# Side-chain swaps in a nanobody against a PPOX class F420-dependent oxidoreductase

The nanobody covered a largely hydrophobic helical face, along with neighboring strands and loops, on a PPOX class F420-dependent oxidoreductase from Chloroflexota. Every structure and binding effect described here was predicted by computation rather than measured.

Target sequence: MSNQPAFQNLNGHQYMALTTYRRSGAGVPTAVWFAQEGDRLFIVTADGSGKVKRIRNNAGVHVAPSDARGRVLGAEAAGAARVLPPAEATHADACLTRKYGFQKRVFDLMGRLSRSKRVVLEVAPASSQ

Starting nanobody: QVQLVESGGGSVQAGGSLRLSCAASGTIRSLAAVGWFRQAPGKEREGVAALLISKGITYYADSVKGRFTVSLDNAKNTVYLQMNSLKPEDTALYYCAAMRWSEFEEVDEFGFHYWGQGTQVTVSA

Predicted structure:
């Protein structure tokens, strides 16, 4: 039986709303770029961001396609997020560069010029059933 | 919240010049970057040029290097795209777009989130 890749709700979209959760259980959606490879999503973001802090406390996330401002455009899917170690981040970053091209190159140049550290997140399908 | 309005588009013969303007409703200095993008009929939108606001650093697509220049006029709160030596393949709807500083906010810390409606540039042979 053929298994379709996870996160098909995101196919063809430029942005997703990534919902991460506070200790209280309250969801906090943020609009992010993402690259899709197999069953995995890759996101680059600031190390000090609230979404990274929340993921380090609670790996459970939800993802839905969105516009650039985070307005949801389709169905939600559950996932589990982690911060990638540097050894795994290079490949994930290349996937983002392939998808976003010029915009990602501008983003990377800004990162080299700023003092903020960046991390790469991986979202896998929620373990499941 | 930032609104962007492009102007300065028009028709010109190959070899000619145009200057596009991108006026912002908020303070441009609060933005991380302003970029110019273009979309020709039947093609995907592509990046053309970007200005990183705080450092004044510019970045250009290979296809326009040496012909296009992006600049900022702080007093007029406006970013310009000077387009010289125009070619028919430069014909497109040109958009300006903006990226905010938000490294520690709950919104996306990267990506162009604010887009103008576009201004048409047509270059005839």
């Amino acid at each position: 039986m053929s298994n379709q890749p996870a996160f098909q709700n995101l196919n063809g979209h430029q942005y997703m709303a990534l919902t991460t959760y506070r200790r209280s259980g309250a969801g906090v959606p943020t609009a992010v770029w993402f690259a899709q490879e197999g069953d995995r999503l890759f996101i680059v973001t600031a190390d000090g961001s609230g979404k990274v802090k929340r993921i380090r406390n609670n790996a459970g996330v939800h993802v839905a396609p969105s516009d650039a401002r985070g307005r949801v455009l389709g169905a939600e899917a559950a996932g589990a997020a982690r911060v990638l170690p540097p050894a795994e981040a290079t490949h994930a970053d290349a996937c983002l560069t392939r998808k976003y091209g010029f915009q990602k190159r501008v983003f990377d140049l800004m990162g080299r010029l700023s003092r903020s550290k960046r991390v790469v997140l991986e979202v896998a399908p929620a373990s499941s059933q | 919240q930032v609104q962007l309005v492009e102007s300065g588009g028009g028709s010109v013969q190959a070899g000619g010049s145009l200057r596009l303007s991108c006026a912002a409703s908020g303070t441009i200095r609060s933005l991380a970057a302003v970029g110019w993008f273009r979309q020709a009929p039947g093609k995907e939108r592509e990046g053309v040029a970007a200005l990183l606001i705080s450092k004044g650093i510019t970045y250009y697509a290979d296809s326009v290097k040496g012909r296009f220049t992006v600049s900022l006029d702080n007093a007029k709160n406006t970013v310009y795209l000077q387009m010289n030596s125009l070619k028919p393949e430069d014909t497109a709807l040109y958009y300006c777009a903006a990226m905010r500083w938000s490294e520690f906010e709950e919104v996306d810390e990267f990506g162009f989130h604010y887009w103008g409606q576009g201004t048409q540039v047509t270059v005839s042979a």

Numbering runs sequentially along each chain and follows no antibody scheme. Each candidate carried one or more swaps in the parent, meaning the best nanobody up to that point.

## 1. Ala33→Val and Lys55→Tyr

Ala33→Val in CDR1 and Lys55→Tyr in CDR2 gave a better predicted binder, which became the parent. Both original residues had only grazed the target helix. Val33 now rested against target Val106 and Met110, while Tyr55 lay on target Met110 and Leu113 and hydrogen-bonded to the backbone of Leu113 and Ser114. Fuller coverage of this greasy face probably helped, though neither swap was tested alone.

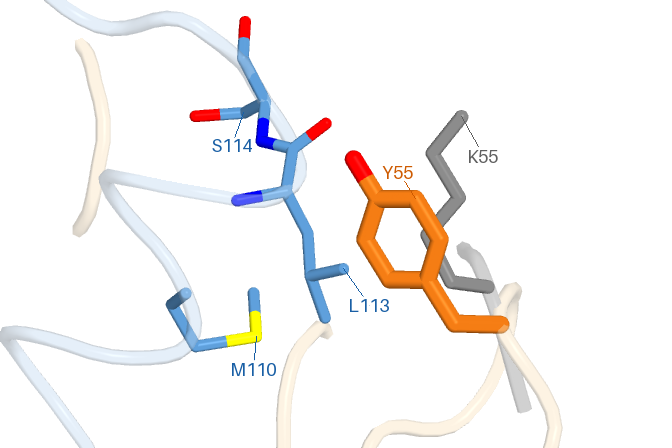
Lys55→Tyr near target Met110, Leu113 and Ser114, with the old side chain gray, the new one orange and target residues blue. These views use one predicted model apiece and draw its polar contacts as dashes; the text follows the consensus of the predictions, so the two can differ.

## 2. Tyr59→Phe and Gly111→Glu

Pairing Tyr59→Phe in CDR2 with Gly111→Glu in CDR3 was computed to be unfavorable, so the parent stayed. Without its hydroxyl, the ring at 59 traded target Arg105 for Leu109, and Glu111 brought a charge near target Tyr15 and Phe107 without forming a salt bridge. Nanobody Val33, Phe37 and Ala50 also lost some helix packing. Either swap could have been responsible.

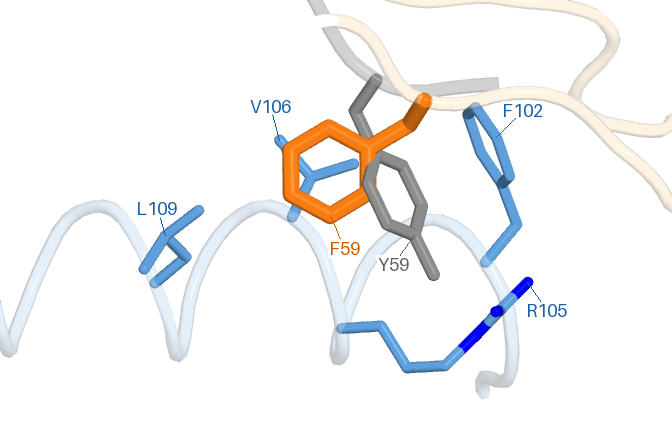
Tyr59→Phe beside target Phe102, Arg105, Val106 and Leu109.

## 3. Phe104→Trp and Phe112→Gln

The CDR3 swaps Phe104→Trp and Phe112→Gln were together expected to hurt and were dropped. Phe104 had leaned on target Phe107, Met110 and Arg118, whereas tryptophan found no stable partner in this candidate. Phe112 had packed against target Gln103 and made a backbone hydrogen bond to it, but glutamine only brushed target Ala68. The costs of these losses could not be separated here.

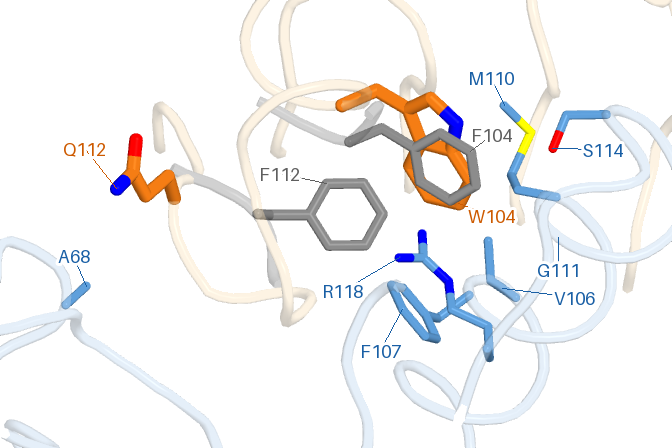
Phe104→Trp and Phe112→Gln with target Ala68, Phe107, Met110 and Arg118.

## 4. Glu105→Arg

Glu105→Arg in CDR3 left predicted binding about the same and was not adopted. The glutamate had scarcely reached target Ser114, and arginine made no lasting contact. A position so peripheral plausibly tolerated either charge, even though some packing elsewhere was lost.

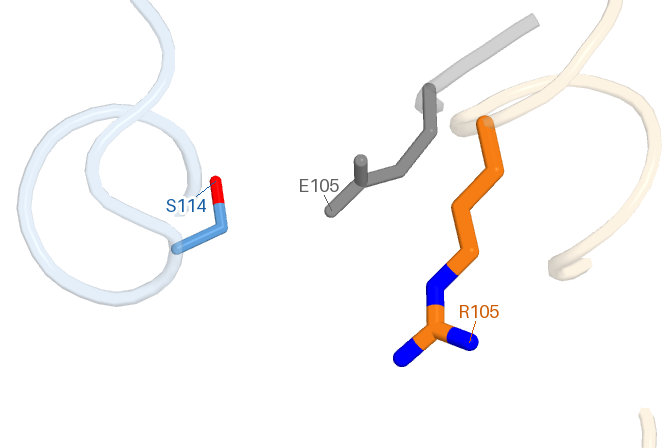
Glu105→Arg near target Ser114.

## 5. Leu52→Pro, Glu109→Tyr, Phe110→Leu and Gly111→Gln

Leu52→Pro in CDR2, with Glu109→Tyr, Phe110→Leu and Gly111→Gln in CDR3, produced a far better predicted binder. All four swaps entered the new parent.

The nanobody shifted on the target. Where Glu109 had met only target Ala31, tyrosine nestled among Tyr15, Ala31, Trp33 and Ala68 and hydrogen-bonded to the Ala68 backbone. Leu110 kept target Trp33 and Phe107, gave up Val44 and a backbone hydrogen bond to Trp33, and reached Gln103, Val106 and Met110 on the helix. Gln111 hydrogen-bonded to target Tyr15, and the unchanged nanobody Asp108 gained a hydrogen bond to the backbone of target Ala46. Pro52 held target Met110 but released Leu109.

A closer fit of CDR3 between the helix and the adjoining aromatic patch was a likely cause, although no single swap could be credited.

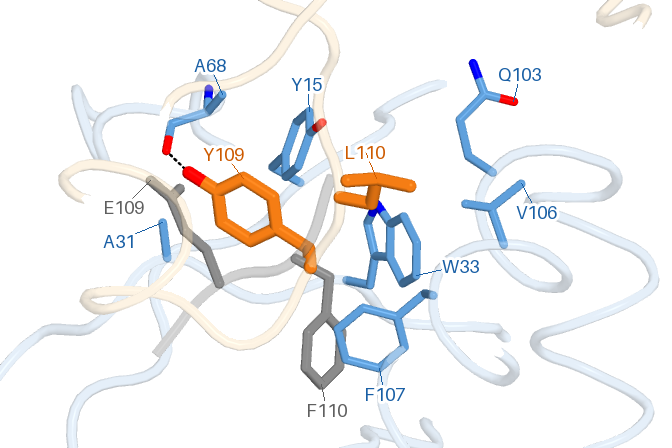
Phe110→Leu and Glu109→Tyr among target Tyr15, Ala31, Trp33, Ala68, Gln103, Val106 and Phe107.

## 6. Phe104→Trp and His113→Gln

The predicted effect of Phe104→Trp with His113→Gln, both in CDR3, was neutral, and the parent was retained. Tryptophan covered target Phe107 and Met110 as phenylalanine had. Glutamine gave up only the histidine's faint contact with target Ala68 and Arg69. The hydrogen bond from nanobody Gln111 to target Tyr15 also disappeared, suggesting that it was not essential.

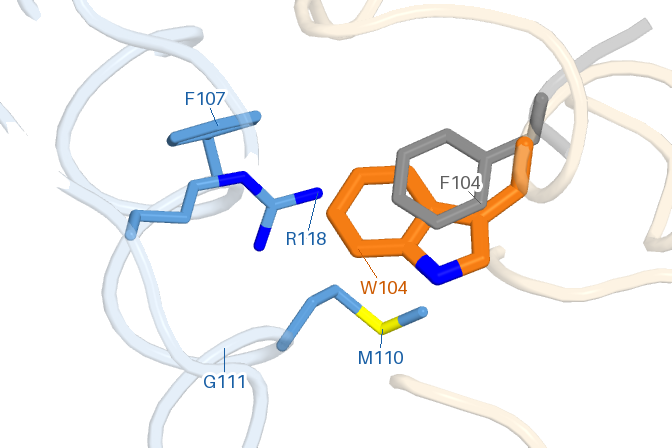
Phe104→Trp beside target Phe107, Met110, Gly111 and Arg118.

## 7. Ala32→Met

Ala32→Met in CDR1 made a poorer predicted binder and was discarded. Methionine settled against target Met110, which alanine had hardly touched, but nanobody Val33 and Phe104 both lost their hold on that residue. The longer side chain seemed to displace useful packing by its neighbors.

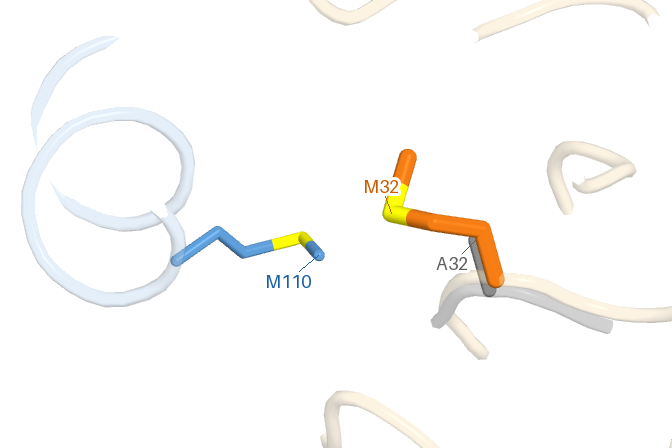
Ala32→Met next to target Met110.

## 8. Phe104→Trp

On its own, Phe104→Trp was computed to make little difference, leaving the parent in place. Either ring lay against target Phe107 and Met110, so the extra aromatic bulk apparently added nothing. This hinted that Phe112→Gln had been the liability in candidate 3, although that candidate had a different parent.

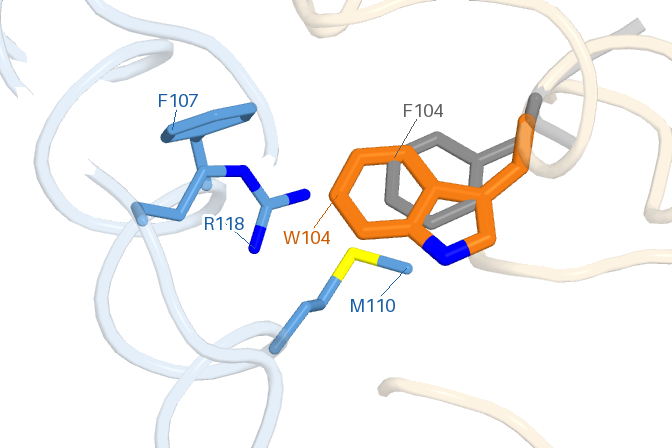
Phe104→Trp with target Phe107, Met110 and Arg118.

## 9. Pro52→Met, Tyr109→Glu, Leu110→Phe and His113→Asn

Combining Pro52→Met, Tyr109→Glu, Leu110→Phe and His113→Asn had a strongly negative predicted effect, and none was kept. With positions 109 and 110 back to their starting residues, the nanobody moved again. Glu109 formed a salt bridge with target Lys51 but abandoned the patch around Tyr15, and Phe110 reached only target Trp33 and Phe107. Met52 added target Leu109, while Asn113 remained marginal. The new salt bridge apparently could not make up for the lost CDR3 packing.

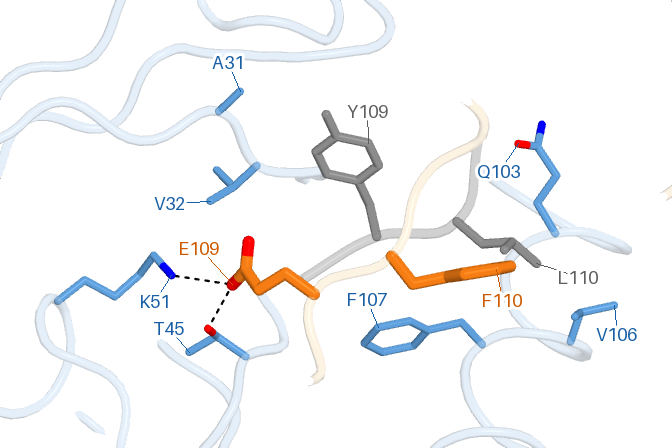
Leu110→Phe and Tyr109→Glu with target Ala31, Lys51, Gln103, Val106 and Phe107.

## 10. Asp108→Leu and Tyr109→Val

The candidate carrying Asp108→Leu and Tyr109→Val in CDR3 was a poorer predicted binder and was set aside. Asp108 had hydrogen-bonded to target Thr45 and the Ala46 backbone and paired with the charge of Lys51, none of which leucine can do. Val109 still touched target Tyr15 and Trp33 but lost Ala31 and Ala68, including the backbone hydrogen bond. Polar losses at either position could explain the result.

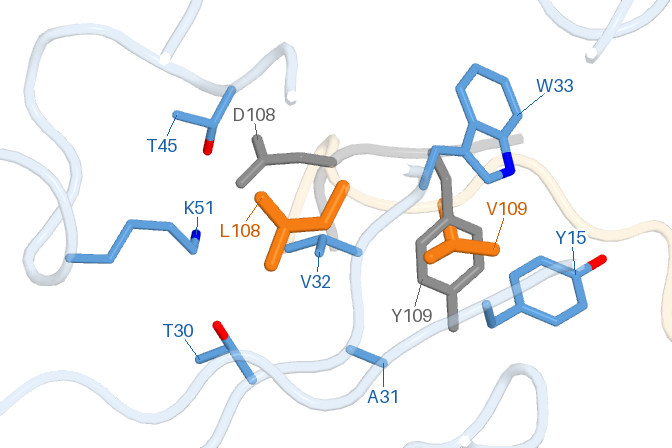
Tyr109→Val and Asp108→Leu near target Tyr15, Val32, Trp33, Thr45 and Lys51.

## 11. Ala32→Leu

Ala32→Leu was expected to hurt, and the parent kept its alanine. Like methionine, leucine reached target Met110 while nanobody Val33 lost contact with it. The same pattern from two larger side chains suggested that position 32 needed to stay small.

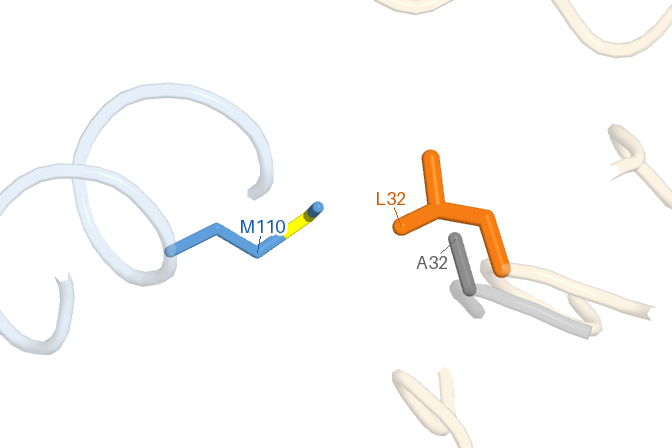
Ala32→Leu next to target Met110.

## 12. Phe104→Trp and Leu110→Ala

Phe104→Trp together with Leu110→Ala was computed to be unfavorable and went no further. Ala110 retained target Trp33 and Phe107 but fell short of Gln103, Val106 and Met110. Trp104 preserved the packing of the old ring and added target Gly111. Because the tryptophan alone had been neutral in this parent, shortening the leucine was the likely cause.

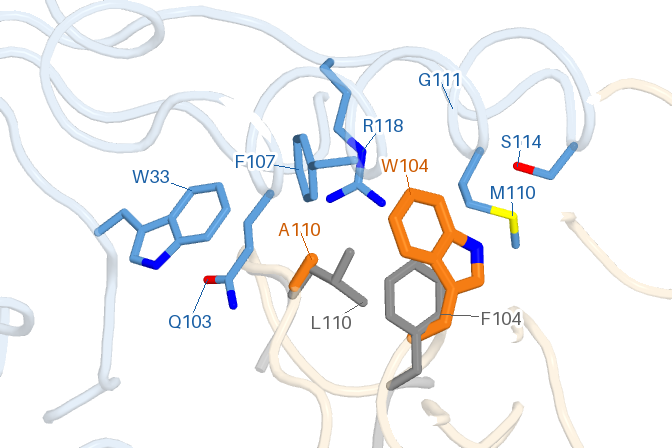
Leu110→Ala and Phe104→Trp among target Trp33, Gln103, Phe107, Met110 and Gly111.

## 13. Tyr59→Val and Tyr109→Arg

A far poorer predicted binder resulted from Tyr59→Val and Tyr109→Arg, so the parent stood. Val59 met the same target residues as tyrosine, although nearby nanobody Ala50, Tyr55 and Ile57 lost helix contacts. Arg109 lay on target Tyr15 and Trp33 and hydrogen-bonded to the backbone of Ala31 and Ala68, but no longer packed against those alanines. Looser CDR2 packing and a flexible, charged chain in place of the ring at 109 may both have contributed.

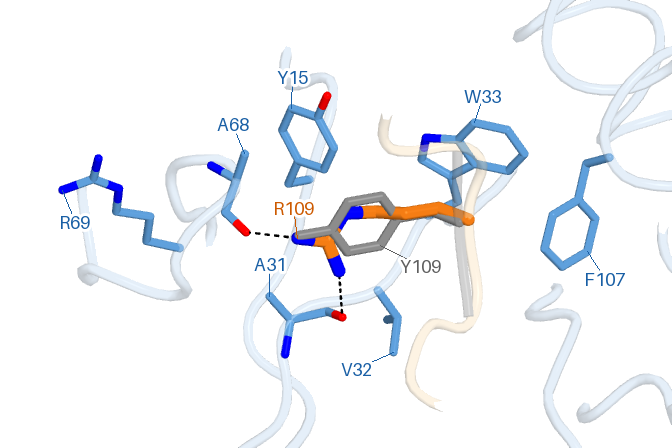
Tyr109→Arg with target Tyr15, Ala31, Trp33, Ala68 and Arg69.

## 14. Tyr109→His and Gln111→Ser

For Tyr109→His with Gln111→Ser the predicted effect was negative, and neither swap was carried forward. Histidine preserved the tyrosine's partners, including the hydrogen bond to the backbone of target Ala68, and serine still hydrogen-bonded to target Tyr15. The contacts did not explain the decline.

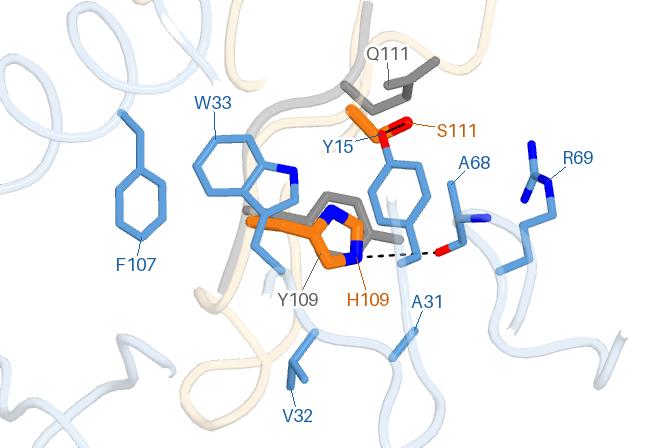
Tyr109→His and Gln111→Ser beside target Tyr15, Ala31, Val32, Trp33 and Ala68.

## 15. Pro52→Val, Tyr59→Arg, Leu110→Phe and Gln111→Asp

Taken together, Pro52→Val, Tyr59→Arg, Leu110→Phe and Gln111→Asp were expected to hurt and were rejected. Arg59 gave up target Phe102, Arg105 and Val106 for Leu109 and came close to the like charge of target Arg112. Val52 moved from target Met110 to Leu109 and Leu113, whereas Phe110 and Asp111 kept their predecessors' partners. Lost packing and repulsion at position 59 offered a plausible explanation, but that swap was not isolated.

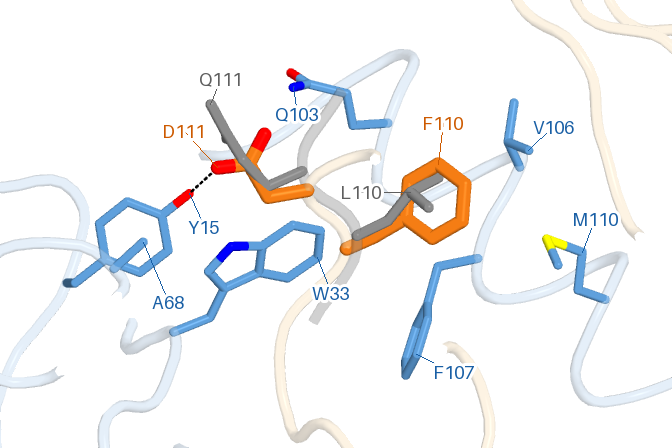
Leu110→Phe and Gln111→Asp among target Tyr15, Trp33, Gln103, Val106, Phe107 and Met110.

## 16. Ala50→Thr and Ile57→Leu

The CDR2 swaps Ala50→Thr and Ile57→Leu were computed to be highly unfavorable, and the parent was unchanged. Position 50 still sat against target Phe102 and Val106, and position 57 against target Leu113, so the contacts gave no clear reason. A branched, polar threonine may have fitted badly against that hydrophobic surface, but the change of shape at 57 could also have mattered.

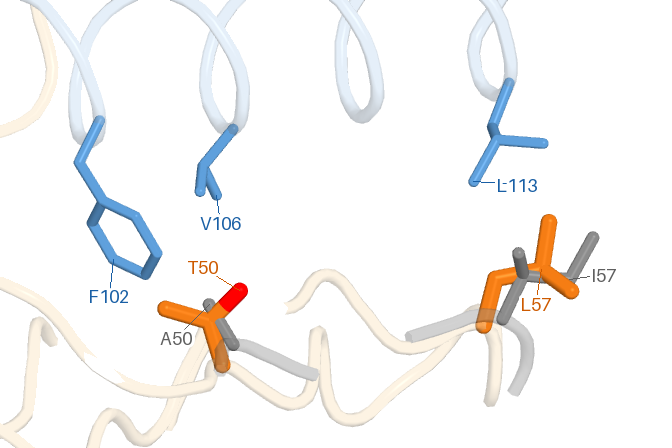
Ala50→Thr and Ile57→Leu with target Phe102, Val106 and Leu113.

## 17. Asp108→Glu and Leu110→Pro

Asp108→Glu with Leu110→Pro yielded a much poorer predicted binder, which was not retained. Glutamate kept the links to target Thr45 and Lys51 but lost the hydrogen bond to the Ala46 backbone. Proline, like alanine before it, failed to reach target Gln103, Val106 and Met110. It also restricts the backbone and may have distorted CDR3, adding to these losses.

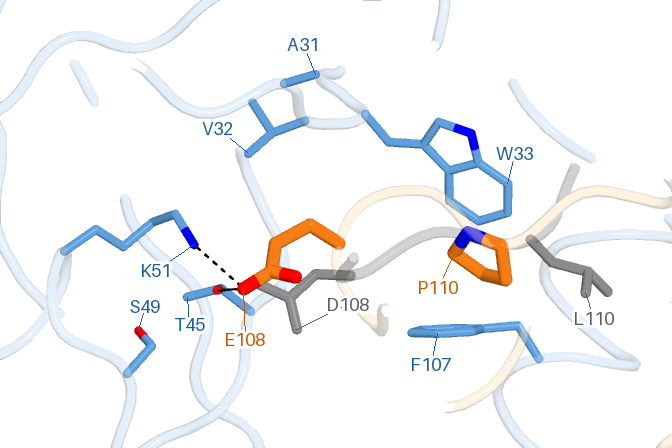
Asp108→Glu and Leu110→Pro near target Trp33, Thr45, Lys51 and Phe107.

## 18. Phe104→Tyr

Phe104→Tyr had a positive predicted effect and was adopted. The ring stayed on target Phe107 and Met110 and gained a hydrogen bond to target Arg118, while nanobody Pro52 picked up target Leu113. Tryptophan had given similar packing without that bond and without benefit, which pointed to the tyrosine hydroxyl as the source of the gain.

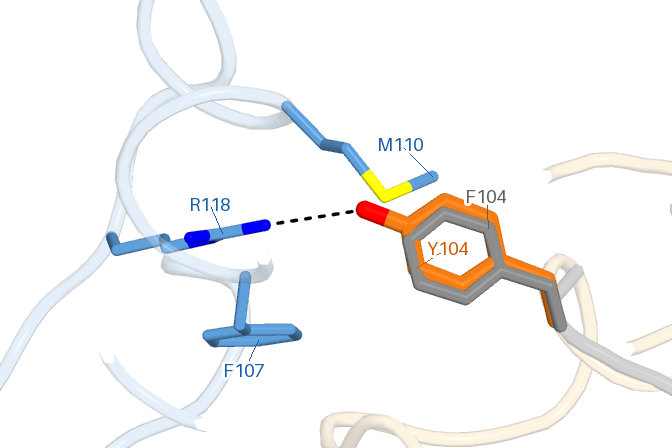
Phe104→Tyr beside target Phe107, Met110 and Arg118.

## The resulting design and the target's preferences

Candidate 18 was the best overall, a far better predicted binder than the starting nanobody, with a confidently modelled interface. It carried Ala33→Val, Leu52→Pro, Lys55→Tyr, Phe104→Tyr, Glu109→Tyr, Phe110→Leu and Gly111→Gln.

Final nanobody: QVQLVESGGGSVQAGGSLRLSCAASGTIRSLAVVGWFRQAPGKEREGVAALPISYGITYYADSVKGRFTVSLDNAKNTVYLQMNSLKPEDTALYYCAAMRWSEYEEVDYLQFHYWGQGTQVTVSA

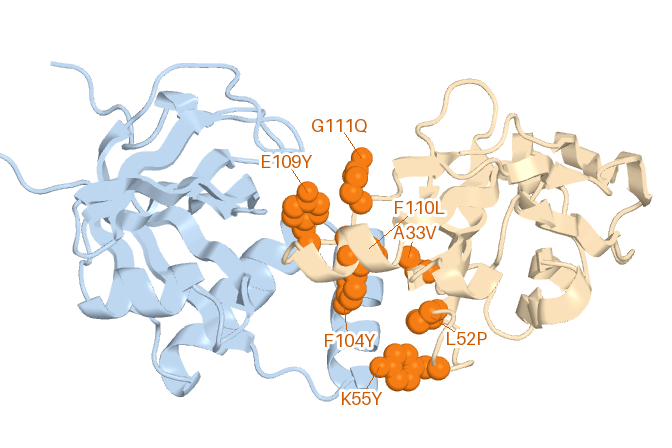
The whole final complex, with the target pale blue, the nanobody pale orange and side chains that differ from the start as orange spheres.

Along the target helix from Phe102 to Ser114, the predictions favored hydrophobic and aromatic cover, supplied by nanobody Val33, framework Phe37, Ala50, Pro52, Tyr55, Ile57, Tyr59 and Phe112. In CDR3 they favored designs with Leu110 spanning target Trp33 and the helix, Tyr109 filling the patch between target Tyr15 and Ala68, and a short acid, Asp108, facing target Thr45, Ala46 and Lys51. At nanobody position 104 they preferred an aromatic ring that could also hydrogen-bond to target Arg118, the only gain traced to a single swap.

The predictions argued most directly against bulk at nanobody position 32. On the weaker evidence of combined swaps, they also disfavored replacing Tyr59, Asp108, Tyr109 or Phe112, placing alanine or proline at 110, and making even modest changes at 50 and 57 together. Overall, they favored close nonpolar packing that left neighboring contacts room, with polar groups placed where the target offered a partner.